Q: The target is a bacterial thioesterase domain-containing protein: MARQASAPALQLDVESFRLILAERLPFAETMGINVDYFADDHVRLRAVYNDRFLRPGGTIAGPVMMGLADAALYALVLSRIGAVELAVTTSLSINFLRKPMPADLVADARMLKLGKRLAVGEVTLFSEELGADDPVAHVTGTYSIPPPESRL
The starting nanobody, numbered sequentially, is: QVQLVESGGGSVQAGGSLRLSCAASGSIRSLAVMGWFRQAPGKEREGVAALDSFIDKTYYANSVKGRFTVSLDNAKNTVYLQMNSLKPEDTALYYCAAGYRYYSDILPPSNYAYWGQGTQVTVSA

A: All structures and effects here come from computation rather than experiment.

Q: What happens to binding when the nanobody takes S to D at position 30 and F to P at position 54?

A: It likely drops sharply, and no reliable pose emerges. S30 only grazes target D36, so aspartate there may bring like charges together. Proline gives up the ring that F54 lays against target Y37 and R44. Either mutation could be responsible.

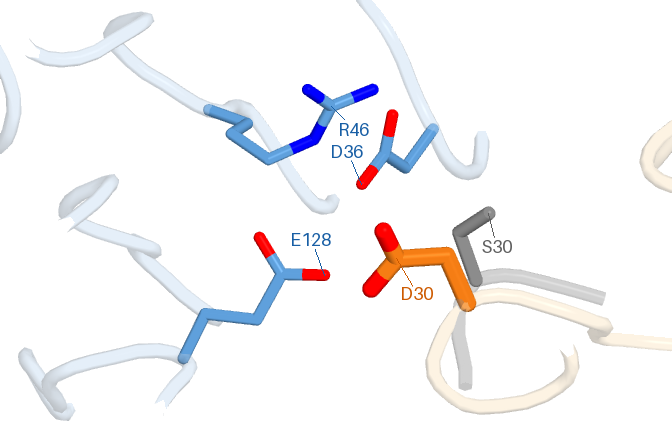
S to D at position 30 on the earlier pose, near target D36, R46 and E128, with the old side chain gray, the new orange and target residues blue. Each close-up shows one of several predicted models, with close polar atoms joined by dashes; the text counts only contacts that most of the models share.

Q: What does S to T at position 53 do to binding?

A: It greatly weakens predicted binding, leaving the pose uncertain. S53, in CDR2, has no stable contact with the target, so contacts don't explain this.

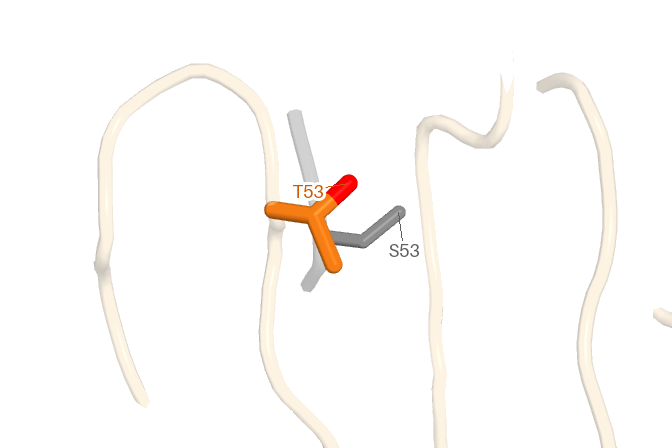
S to T at position 53, with no target residue close enough to draw.

Q: Is F to A at position 54, with D to Q at position 56, a gain, a loss or neutral?

A: A large predicted loss, with no dependable pose. Alanine removes the ring that meets target Y37 and R44, while D56 has no lasting contact. That points toward position 54, though neither mutation is isolated.

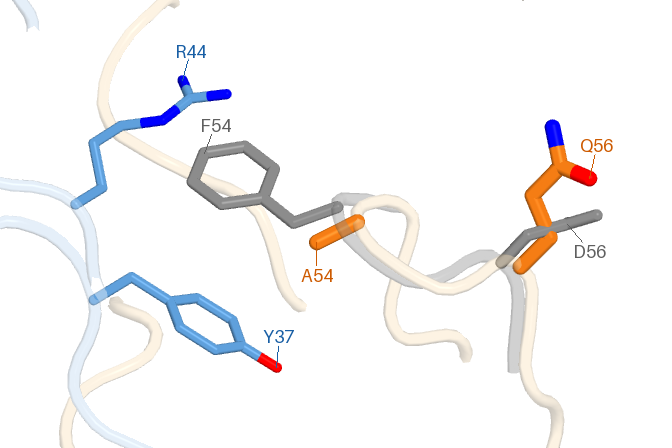
F to A at position 54 and D to Q at position 56 on the earlier pose, with target Y37 and R44.

Q: Does R to F at position 101, with Y to L at position 102, gain or lose affinity?

A: It loses much of its predicted affinity and has no clear pose. In CDR3, R101 rests on target Y37 and A39, bonds backbone to backbone with F38, and forms a salt bridge with D40. Y102 lies against target V14 and V35 and hydrogen-bonds to the V35 backbone. Neither replacement side chain can form such polar bonds.

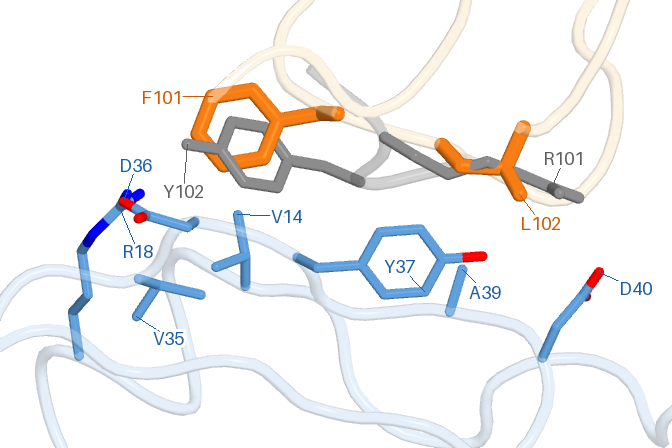
R to F at position 101 and Y to L at position 102 on the earlier pose, along target V14, R18 and V35 to D40.

Q: What happens with Y to S at position 103 and A to S at position 113?

A: Binding likely goes up, and this candidate becomes the baseline. Y103 only brushes target F38 and A39, and serine brushes those plus L10. Position 113 has no persistent contact either way. The binder's Y100 now packs against target D36, while its Y59 loses a hydrogen bond to target D40. CDR3 may settle better, but neither mutation can be credited alone.

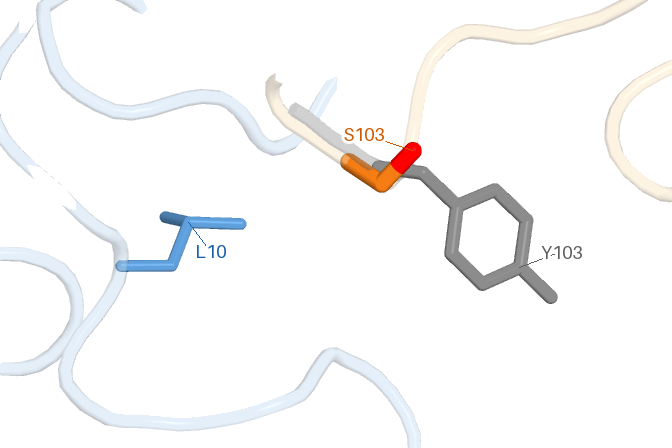
Y to S at position 103, beside target L10.

Q: What does D to M at position 52 do?

A: It severely weakens modelled binding, with no trustworthy pose. D52 both touches and hydrogen-bonds to target Y37. Methionine is longer and nonpolar, so it probably cannot reproduce that fit.

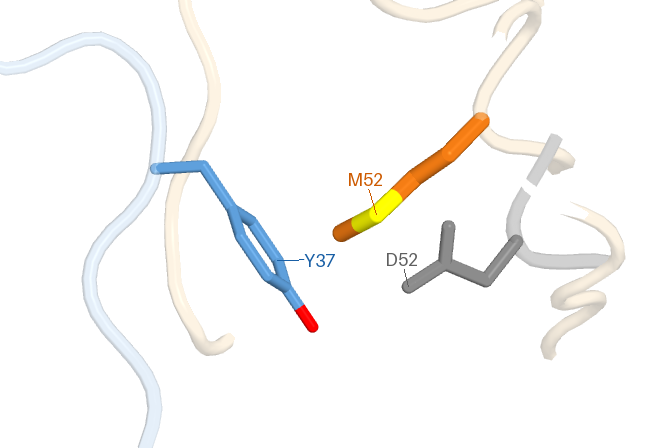
D to M at position 52, beside target Y37.

Q: Gain, loss or neutral for F to L at position 54 with Y to W at position 100?

A: A large computed loss, and the pose moves. Leucine still touches target Y37 but not R44, and tryptophan loses the contact Y100 makes with target D36. The binder's R101 also loses the hydrogen bond it makes to target Y37 in the baseline. Both positions give something up, so either could matter.

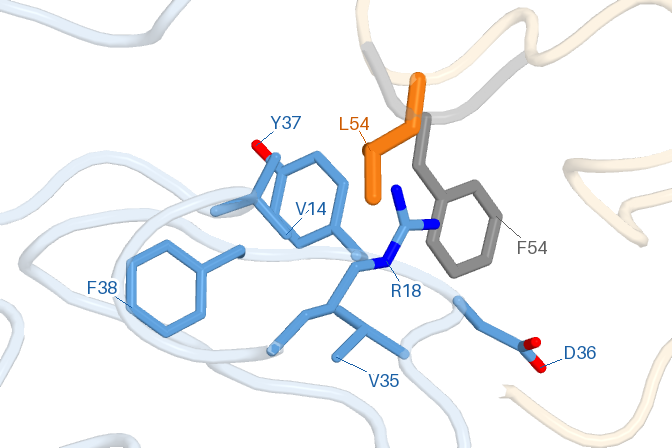
F to L at position 54, with the old binder laid onto the new pose, near target V14, R18 and V35 to F38.

Q: Does R to N at position 101 gain or lose affinity?

A: Predicted affinity falls steeply, and no convincing pose remains. Asparagine is polar, but probably too short to lie across target Y37 and A39 as arginine does.

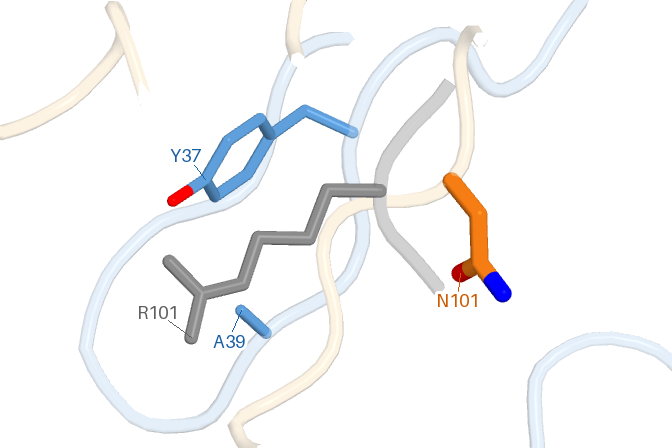
R to N at position 101 on the earlier pose, with target Y37 and A39.

Q: What happens with Y to S at position 100?

A: Binding likely goes far down, with the pose unresolved. Serine removes the ring resting on target D36. Since tryptophan also loses that contact, tyrosine's particular size may matter.

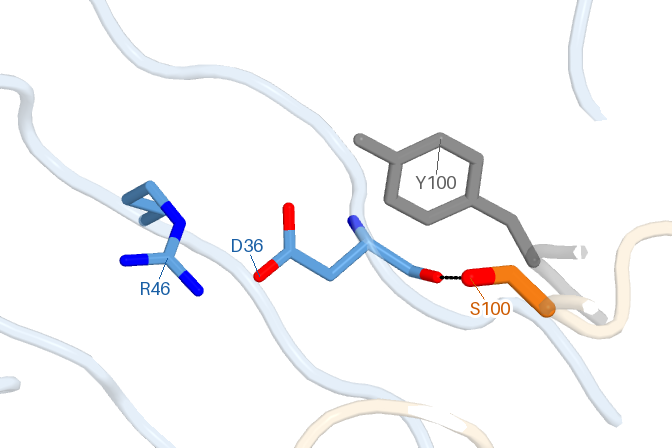
Y to S at position 100, near target D36 and R46.

Q: What does R to M at position 101 do?

A: Nothing notable; predicted binding holds about steady, and the baseline keeps arginine. Methionine loses the hydrogen bond to target Y37 but still packs against Y37 and A39, keeps the backbone bond to F38 and adds one to D36. The binder's I28 and R29 gain backbone bonds to target E128, and R29 leans on E129, while binder F54 leaves target R44. A long, flexible side chain seems more important here than charge.

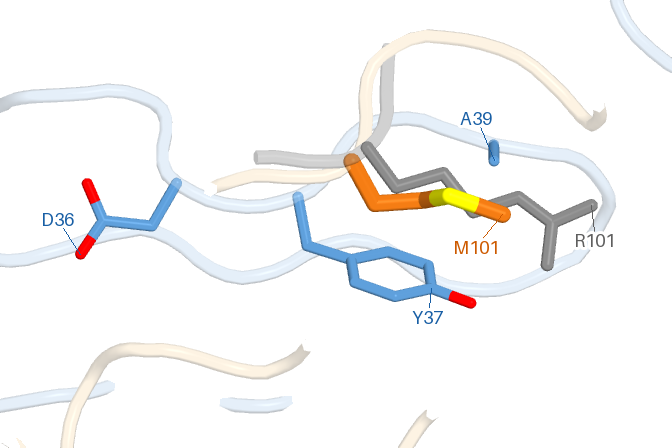
R to M at position 101, with target D36, Y37 and A39.

Q: Gain, loss or neutral for D to E at position 52?

A: A heavy predicted loss, without a reliable pose. Glutamate keeps the charge but adds a carbon. With methionine also faring badly, the bond to target Y37 seems to need aspartate's short reach.

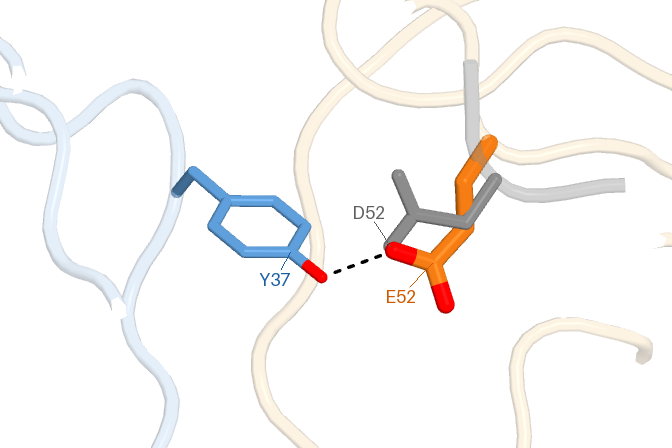
D to E at position 52, beside target Y37.

Q: Does S to L at position 103 gain or lose affinity?

A: It is expected to lose a great deal, and the pose is uncertain. Serine only skims target L10, F38 and A39. Leucine's branching may suit the loop poorly, but size alone is no explanation, since the starting design accommodates tyrosine.

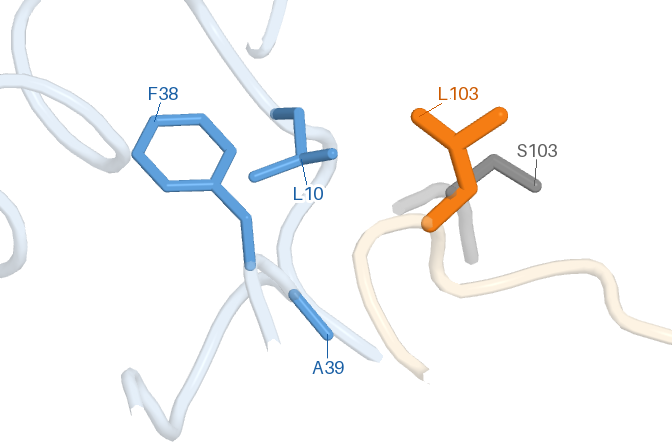
S to L at position 103 on the earlier pose, near target L10, F38 and A39.

Q: What happens with R to M at position 29 plus S to L at position 103?

A: Binding likely plunges, with no settled pose. In CDR1, R29 hydrogen-bonds to the backbone of target E128 and E129, which methionine's side chain cannot do. But leucine at 103 is already damaging alone, so methionine's own cost is unknown.

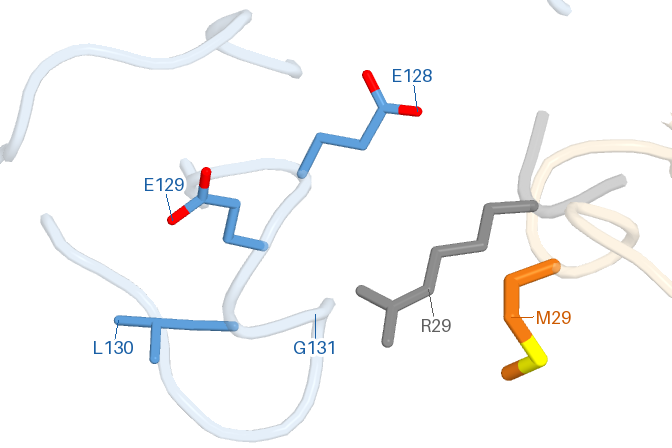
R to M at position 29, beside target E128 to G131.

Q: What does I to R at position 55, with Y to L at position 102, do?

A: It strongly weakens predicted binding and displaces the pose. Arginine trades packing on target H42 for a hydrogen bond to Y37 and salt bridges with D40 and D41. Leucine still touches target V35, but loses V14 and the hydrogen bonds to R18 and the V35 backbone. Binder R101 also loses its bond to target Y37 and its contact with A39. The new charge pairs apparently cannot make up for this.

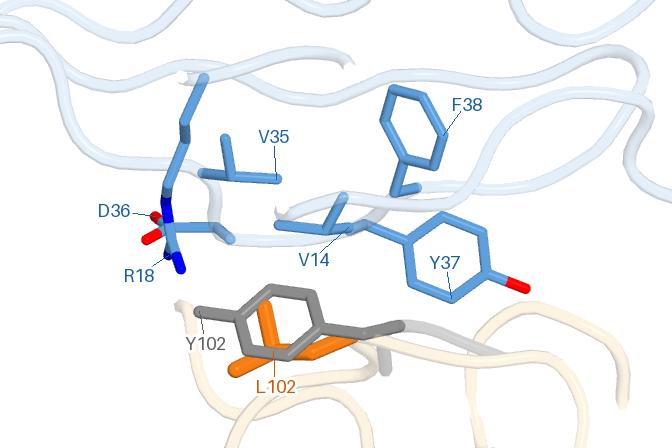
Y to L at position 102, near target V14, R18 and V35 to F38.

Q: Gain, loss or neutral for S to T at position 53 on the current baseline?

A: A predicted gain, and it is carried forward. Neither side chain holds a target contact. The binder's I28 and R29 gain backbone bonds to target E128, and R29 packs against E129, while binder F54 leaves target R44. Threonine may subtly reposition the loops. The same mutation fares badly before serines arrive at 103 and 113, so its effect appears to depend on context.

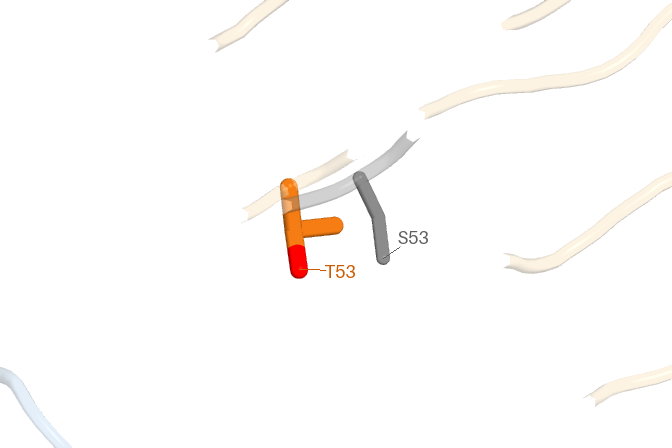
S to T at position 53, with no target residue within drawing range.

Q: Which design is best overall?

A: That candidate, with T53, S103 and S113. It is predicted to bind far better than the start, with a confidently modelled interface: QVQLVESGGGSVQAGGSLRLSCAASGSIRSLAVMGWFRQAPGKEREGVAALDTFIDKTYYANSVKGRFTVSLDNAKNTVYLQMNSLKPEDTALYYCAAGYRYSSDILPPSNYSYWGQGTQVTVSA

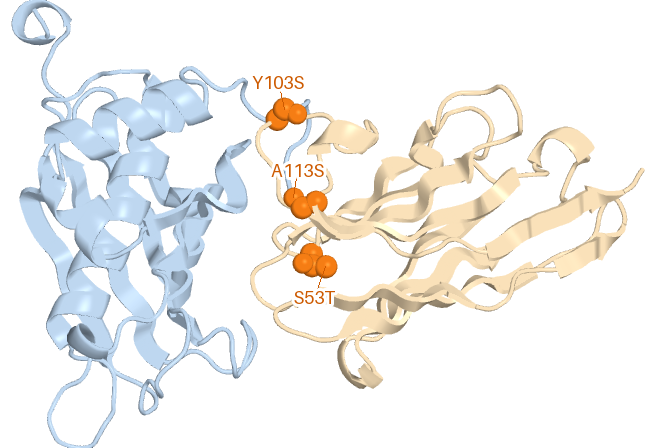
The final complex, target pale blue and binder pale orange, with side chains that differ from the start as orange spheres.

Q: What does this target want from a binder?

A: The predictions favor gripping the target's strand from V35 to A39, especially Y37. The binder surrounds that tyrosine with A32, a short hydrogen-bonding aspartate at 52, phenylalanine at 54 and a long, flexible side chain at 101, whose backbone pairs with target D36 and F38.

On either side of 101, they favor tyrosines: Y100 against target D36, and Y102 reaching target V14, R18 and V35. At the edges, binder I28 and R29 hold the target loop beginning at E128, binder S30 bonds to target D36 and R44, and binder F54 and I55 cover target H42.

They argue against lengthening 52, shortening 101 to asparagine, serine at 100 and leucine at 103. Replacing F54 or Y102 also looks risky, though that evidence comes only from paired mutations. The predicted gains come from small hydroxyl side chains at positions with little or no target contact, and threonine at 53 helps only with the two serines in place.